# Side-chain substitutions in a minibinder against Blc

The target was the outer membrane lipoprotein Blc.

Target sequence: MRAALLGALLLLAGCAGAPPADAPRTVPAVELGRYLGTWYEIARLPNRFQDGGGRACEAVTATYSPRDDGGIGVLNRCDDAGQTREAAGRAYSVPGSGDARLRVSFFWPFYGDYWVIGLDPGYRWAVVGAPDRRYLWVLARERRLAPAEWSRAIAIARSEGFAVERLRLTRQPD

Starting binder sequence: DFEFDPDMEAEDLTDEDILDMFQFYFSIEDNMSTDLSEEELVKLFREHPEEMLESFKSFMKAIS

In silico complex, binder last:
């Protein structure tokens, strides 16, 4: 694909494609096998996909699974005013990133960045963001995140320059 | 104002229809950007018409 030469991935405006010098840092590595499965969204920065067009996603989950092609299957679900919405996508890991930077697509072949900014040593919670800091999610293996763990996740996001004061808490009904 | 027909066929889409589809997608997924010109976007679609249309239909189902 000609758009995918160097340009599509990098949007190839000369120096584009390399993260800005002040981009957030990721964790050094992610064991993808331990990262697979279902995550509950605890909080997010509002975004047009989840919060635009009259949508208001709650009870949000993200499920990651292996694909036959060696990539990662993505299934996002939410409850929007009593209606279940699902988005199926695919992801791959950026080589050399320790699997801490993924690229995710819900409309092939357009990908967005998924950077693991923070990760609990026991894989009980994760902080995921975009390099331009316009997107941020706090994920957990349980529907609730203990206050101490929440404080750790928020401290990481704040230290990496994310606007944590704009985080929206996601309802996770029992 | 984008009008989506879940039964649309790739062979029936004009270049303008294809560009409206992309414009709508990028208005929702605003963390995406592209250096591709309109001509290059149409060419990309025409190179993969069924796959891209099916992927777009799946996206539209997620937000409908």
């Amino acid at each position: 694909m000609r758009a995918a030469l160097l340009g599509a991935l990098l949007l190839l405006a000369g120096c584009a494609g390399a993260p800005p010098a002040d981009a957030p840092r990721t964790v050094p590595a992610v064991e993808l096998g331990r990262y697979l499965g279902t995550w509950y969204e605890i909080a997010r920065l509002p975004n047009r996909f989840q919060d635009g067009g009259g949508r208001a996603c709650e009870a949000v989950t993200a499920t990651y699974s292996p694909r036959d092609d060696g990539g990662i299957g993505v299934l996002n679900r939410c409850d929007d005013a009593g209606q279940t919405r699902e988005a199926a996508g695919r992801a791959y890991s950026v080589p050399g990133s320790g699997d801490a930077r993924l690229r995710v697509s819900f409309f092939w072949p357009f990908y967005g960045d998924y950077w693991v900014i923070g990760l609990d040593p026991g894989y009980r919670w994760a902080v995921v963001g975009a390099p331009d800091r316009r997107y941020l999610w706090v994920l957990a293996r349980e529907r609730r995140l203990a206050p101490a763990e929440w404080s750790r996740a928020i401290a990481i996001a704040r230290s990496e320059g994310f606007a944590v004061e704009r985080l929206r808490l996601t309802r996770q009904p029992d | 104002d984008f009008e989506f027909d879940p039964d649309m066929e790739a062979e029936d889409l004009t270049d303008e229809d294809i560009l409206d589809m992309f414009q709508f997608y990028f208005s929702i997924e605003d963390n995406m950007s592209t250096d591709l010109s309109e001509e290059e976007l149409v060419k990309l679609f025409r190179e993969h018409p069924e796959e891209m249309l099916e992927s777009f239909k799946s996206f539209m189902k997620a937000i409908s």

All structures and effects on binding were computed predictions, not measurements.

## Variant 1

Asp30→Ile, in the loop after binder helix 1, was predicted to bind more weakly than the starting design, which remained the template. Aspartate had formed salt bridges with target Arg48 and Arg134 and a hydrogen bond to Tyr135. Isoleucine merely rested against Arg48, suggesting that this basic patch needed a negative charge.

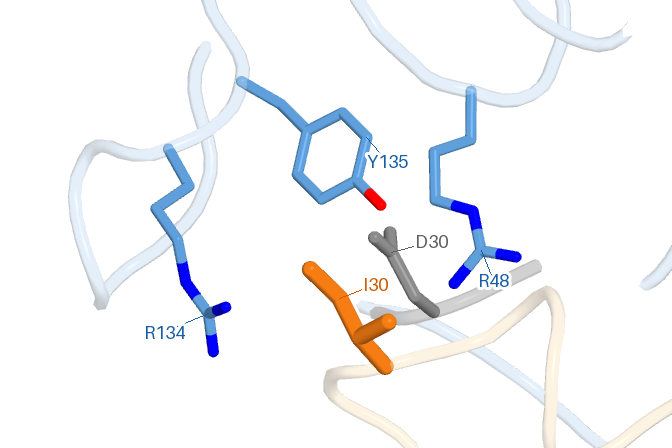
Asp30→Ile, with the old side chain in gray, the new in orange, and target Arg48, Arg134 and Tyr135 in blue. Throughout, dashed lines are the polar contacts of just the one model drawn; the discussion ignores those that don't recur across predictions.

## Variant 2

Tyr25→Trp/Asp30→Gly/Ala62→Leu was predicted to bind far more weakly and was discarded. It could not be placed reliably on the target, leaving its contacts unknown. Losing the Asp30 salt bridges may have contributed, as may enlarging Tyr25 (helix 1) beside target Phe107 and Phe110, or Ala62 (helix 3) beside target Ala87.

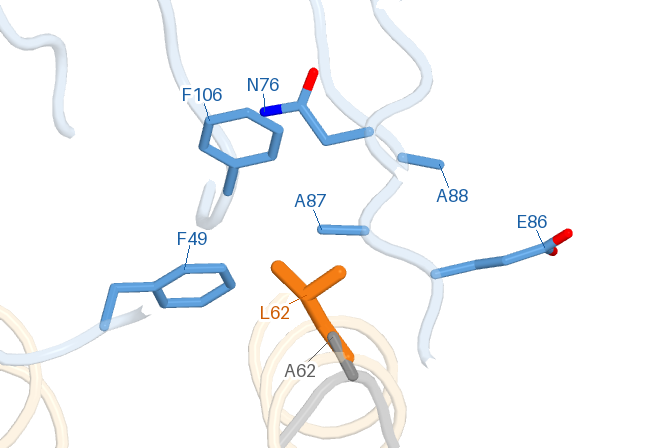
Ala62→Leu, overlaid on the template's pose, near target Phe49, Glu86 and Ala87.

## Variant 3

With Met21→His/Glu51→Tyr/Ala62→Leu, predicted binding was much weaker, and the template stood. Met21 in helix 1 had only grazed target Phe107, while Glu51 in helix 3 had lain against target Trp108. Again no dependable binding arrangement emerged. Ala62→Leu was common to both such variants but was not tested alone.

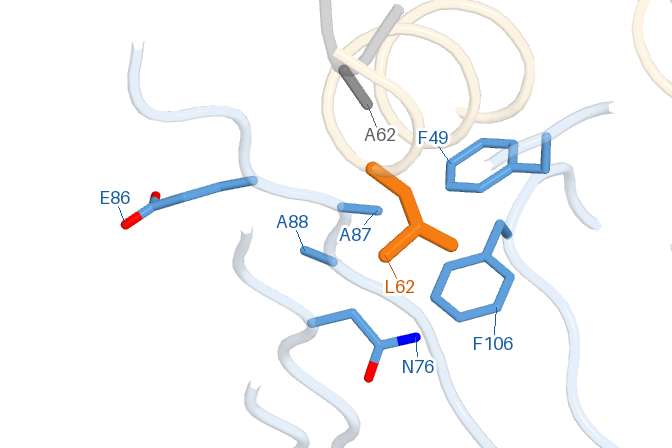
Ala62→Leu, superimposed on the template's pose, with target Asn76, Ala87 and Phe106.

## Variant 4

Leu41→Phe/Ile63→Val was predicted to bind more tightly and became the template. In helix 2, phenylalanine preserved the contact with target Phe110. At the end of helix 3, the smaller valine still met target Phe49 and Arg55, while a backbone hydrogen bond moved from target Arg85 to Arg55. Either substitution could have been responsible.

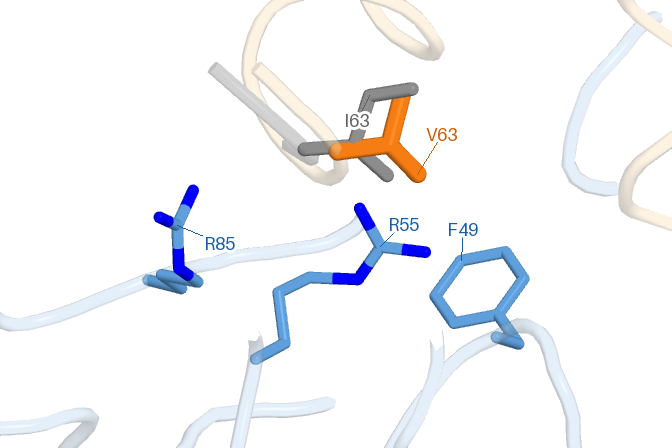
Ile63→Val beside target Phe49, Arg55 and Arg85.

## Variant 5

Ser55→Glu, in helix 3, greatly weakened predicted binding and was not kept. Glutamate retained the hydrogen bond to the target's Trp108 backbone and added a salt bridge to Arg90. However, the binder shifted, and its Phe22, Leu44 and Glu51 lost contact with target Phe107, Phe110 and Trp108, respectively. That lost packing may have outweighed the new charge pair.

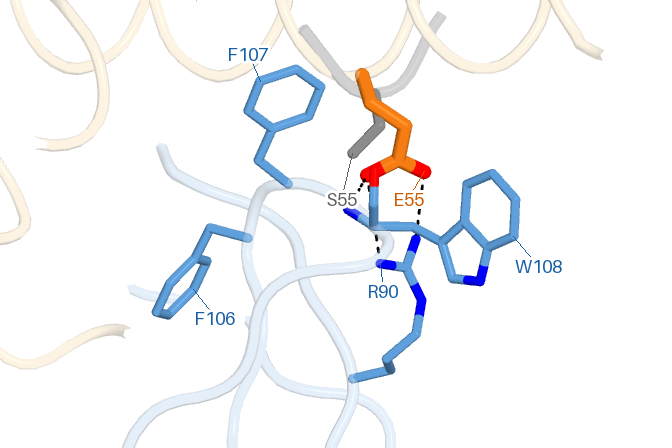
Ser55→Glu with target Arg90, Phe107 and Trp108.

## Variant 6

Tighter binding was predicted for Phe22→Ile/Phe26→Glu/Ser55→Glu, and all three were carried forward. Both helix 1 positions still touched target Phe110, although residue 22 left Phe107. The binder moved, with Glu55 reaching target Arg90 and Ser33 pairing backbone to backbone with target Tyr111. Since Glu55 alone had been unfavorable, removing the two bulky rings perhaps let the binder accommodate its salt bridge.

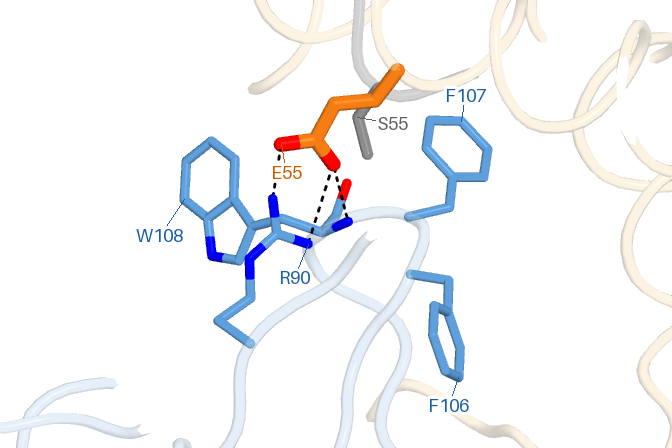
Ser55→Glu near target Arg90, Phe106, Phe107 and Trp108.

## Variant 7

The reversion Phe41→Leu was predicted to bind more tightly and was adopted. Both side chains lay against target Pro109 and Phe110, but with leucine, binder Met52 regained target Phe107, though binder Asp30 lost some packing against Arg48. The smaller residue may have let this hydrophobic target loop settle closer.

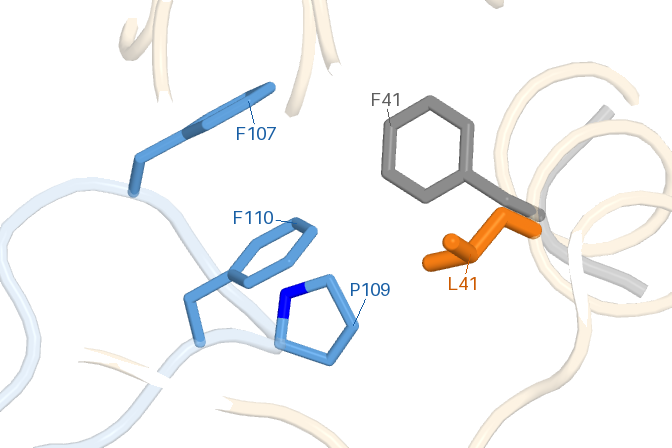
Phe41→Leu beside target Phe107, Pro109 and Phe110.

## Variant 8

Ser27→Glu/Asn31→Gln/Ser33→Thr left predicted binding essentially unchanged, so the template was retained. These positions, in helix 1 and the following loop, kept their hydrogen bonds to target Arg48, Tyr135 and Tyr111, respectively. All three bonds involved backbone atoms, which probably explained the tolerance.

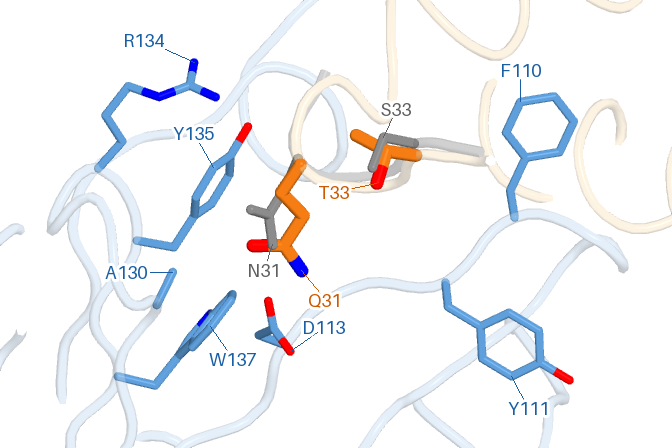
Asn31→Gln/Ser33→Thr near target Tyr111, Arg134 and Tyr135.

## Variant 9

Ser27→Glu/Glu51→Lys gave tighter predicted binding and supplied the next template. Residue 27 kept its backbone hydrogen bond to target Arg48, and residue 51 stayed against target Trp108, so the contacts did not explain the gain. Lysine can interact favorably with a tryptophan ring, but its contribution was not isolated.

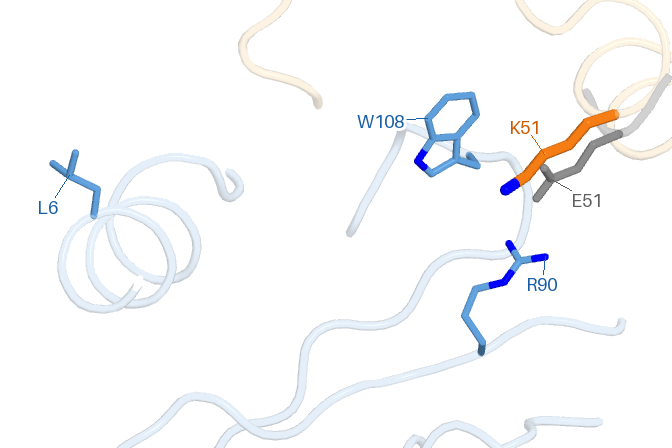
Glu51→Lys with target Leu6, Arg90 and Trp108.

## Variant 10

Leu41→Phe/Ser64→Gly was predicted to bind more weakly and was dropped. Phenylalanine still met target Pro109 and Phe110, but binder Met52 lost target Phe107, mirroring variant 7. At the binder's C-terminus, glycine gave up a backbone hydrogen bond to target Arg85, a second possible cost.

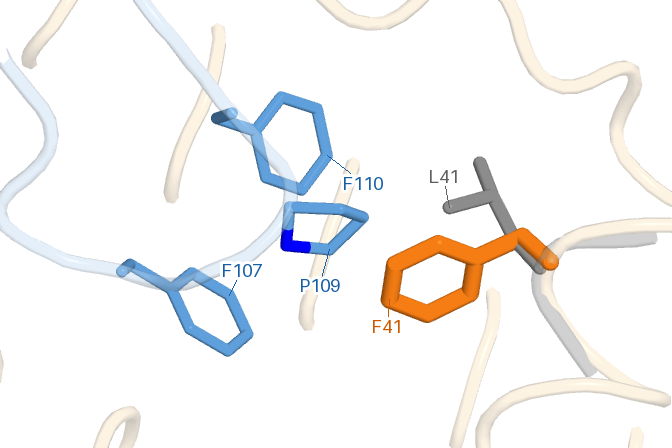
Leu41→Phe beside target Phe107, Pro109 and Phe110.

## Variant 11

For Ile28→Ala/Asp30→Ser/Glu55→Asn, predicted binding was far weaker, and none was kept. Residue 28 in helix 1 lost its packing against target Phe49, and the salt bridges from binder residues 30 and 55 disappeared. The binder shifted and its Glu29 paired with target Arg48, apparently without making up the loss.

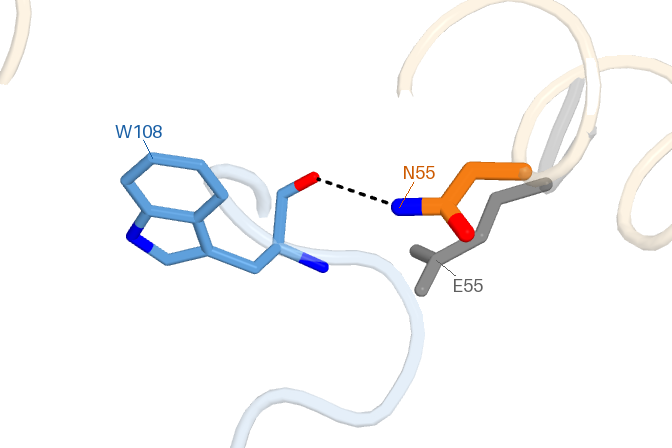
Glu55→Asn near target Trp108, with the template overlaid on the new pose.

## Variant 12

Asp30→Ser/Asn31→Asp was predicted to bind much more weakly and was set aside. The pair moved a negative charge one step along the binder loop. Ser30 made no stable contact, while Asp31 bridged to target Arg134 but lay near the like-charged target Asp132. The exact placement of the carboxylate therefore seemed to matter.

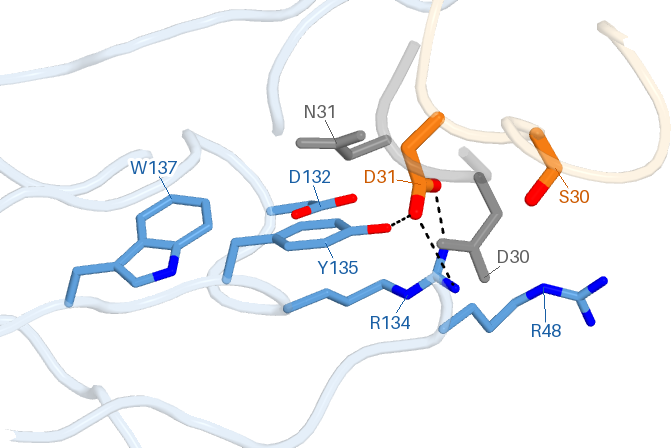
Asp30→Ser/Asn31→Asp among target Arg48, Asp132, Arg134 and Tyr135.

## Variant 13

Glu26→Met/Glu29→Gln/Met52→Ile sharply weakened predicted binding, leaving the template unchanged. The contacts offered no clear reason: all three positions kept their partners, and Met26 added target Leu9. Removing two negative charges near an arginine-rich surface may have hurt, as may placing a β-branched residue in helix 3 against target Phe107 and Trp108.

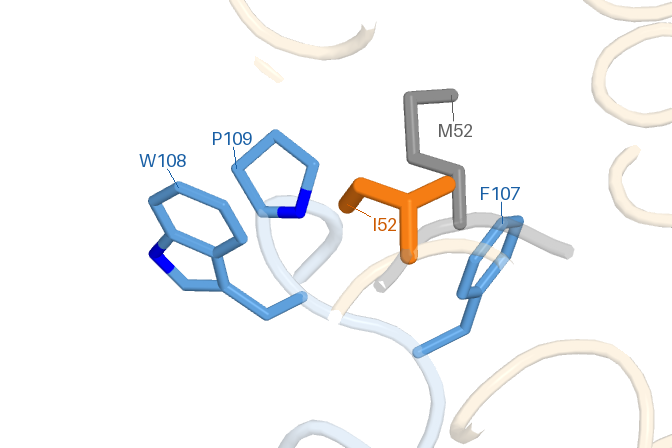
Met52→Ile with target Phe107, Trp108 and Pro109.

## Variant 14

The loop variant Ser33→Trp was predicted to bind more weakly and was not adopted. Tryptophan kept the backbone pairing with target Tyr111 and added packing against target Ala16, Arg103 and Tyr111, plus a hydrogen bond to Asp113. These gains left the outcome unexplained, and showed that more contact need not improve a prediction.

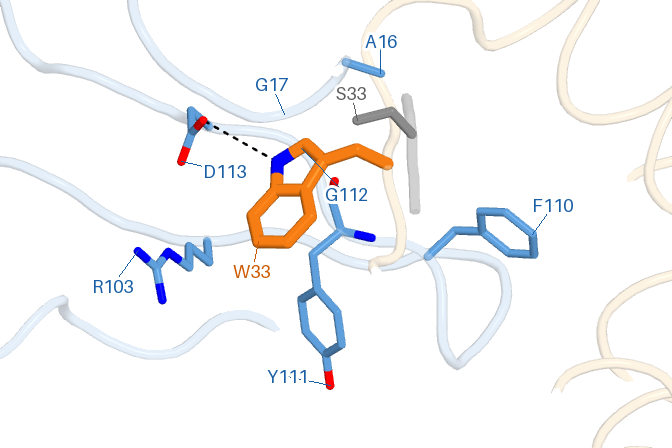
Ser33→Trp near target Ala16, Arg103, Tyr111 and Asp113.

## Variant 15

Much weaker binding was predicted for Glu27→Ile/Ile28→Ala, at the end of helix 1, and the template stood. Residue 27 kept its backbone hydrogen bond to target Arg48, but Ala28 scarcely reached target Phe49, which also lost binder Ala62. Poorer coverage of that ring was a plausible cause, although the lost Glu27 charge could have contributed.

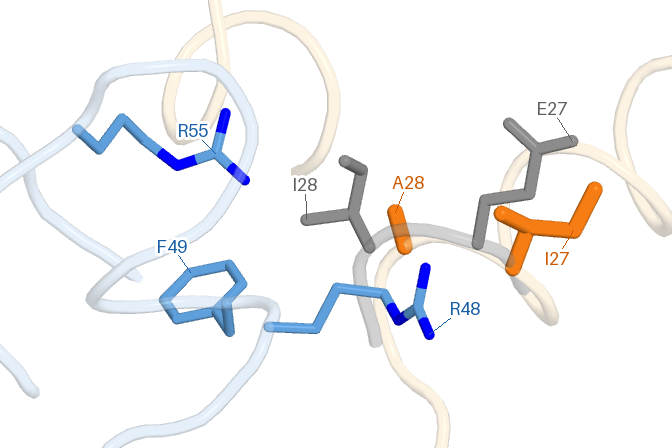
Glu27→Ile/Ile28→Ala beside target Arg48, Phe49 and Arg55.

## Variant 16

Met52→Gln/Phe59→Leu, both in helix 3, was predicted to bind far more weakly and was discarded. The polar glutamine hydrogen-bonded to the target's Trp108 backbone but gave up Phe107. Leu59 still touched target Phe49, whereas binder Ile28 and Ala62 no longer did. Hydrophobic packing thus appeared to suffer at both aromatic patches.

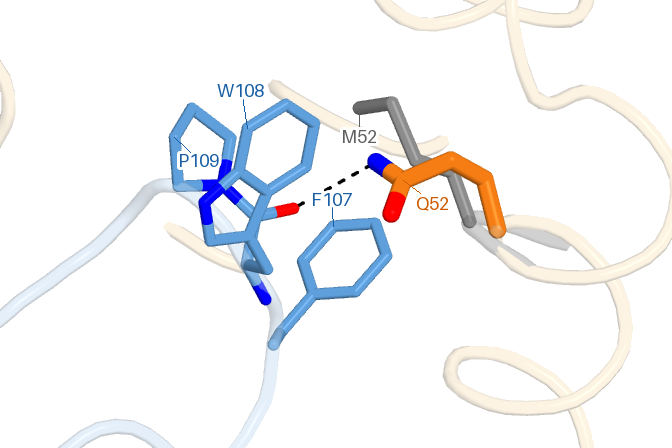
Met52→Gln with target Phe107, Trp108 and Pro109.

## Variant 17

With Asp30→Tyr/Leu41→Met, predicted binding weakened greatly, and neither was retained. Tyrosine lay against target Arg48, Arg134 and Tyr135 without aspartate's salt bridges or hydrogen bonds, while methionine kept target Phe110 but lost Pro109. As in variant 1, packing seemed a poor replacement for charge, though here two substitutions were involved.

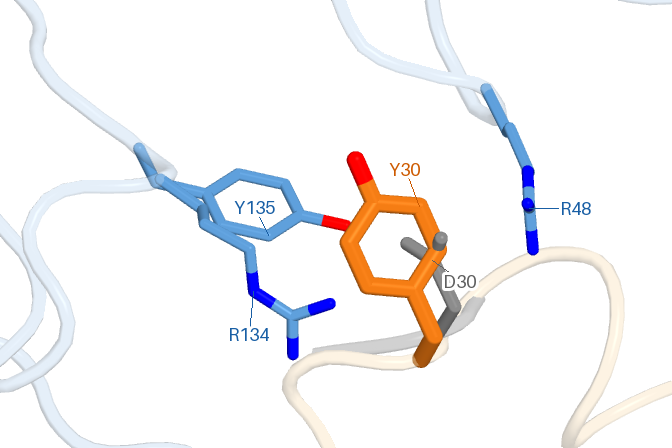
Asp30→Tyr among target Arg48, Arg134 and Tyr135.

## Variant 18

The double reversion Lys51→Glu/Val63→Ile was predicted to bind more weakly and was not kept. Glutamate lost the contact that lysine had made with target Trp108, whereas isoleucine reproduced valine's contacts with target Phe49 and Arg55. This pointed toward position 51 without isolating it.

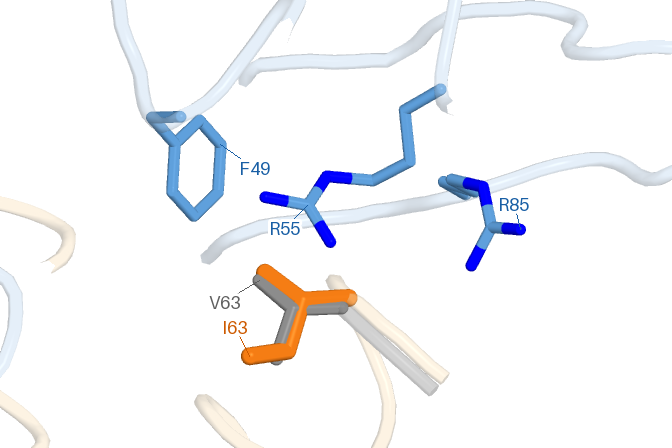
Val63→Ile beside target Phe49, Arg55 and Arg85.

## The resulting design and the target's preferences

The best design was variant 9, predicted to bind far more tightly than the starting design through a confidently modelled interface. It carried Phe22→Ile/Phe26→Glu/Ser27→Glu/Glu51→Lys/Ser55→Glu/Ile63→Val.

Final binder sequence: DFEFDPDMEAEDLTDEDILDMIQFYEEIEDNMSTDLSEEELVKLFREHPEKMLEEFKSFMKAVS

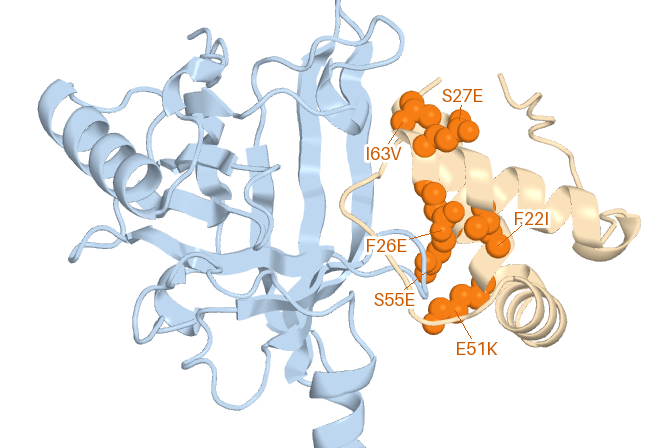
The final complex, with the target in pale blue, the binder in pale orange and the substituted side chains as orange spheres.

The predictions favored hydrophobic coverage of two aromatic patches. The target loop from Phe107 to Phe110 was held by binder residues including Ile22, Tyr25, Leu41, Met52 and Phe56, with leucine preferred to phenylalanine at position 41. Target Phe49 was covered by binder Ile28, Phe59, Ala62 and Val63. Variants that shortened Ile28 or replaced Met52 or Phe59 fared much worse, though always alongside other substitutions.

Around these patches, the predictions favored precisely placed charges. Binder Asp30 bridged target Arg48 and Arg134, and every variant lacking it fared worse. Binder Glu55 paired with target Arg90 but was favorable only in combination with Ile22 and Glu26, while Lys51 beside target Trp108 was supported only by paired substitutions. The changes to avoid were removing or moving the carboxylate at position 30, thinning the hydrophobic packing, and adding aromatic bulk at positions 33 or 41.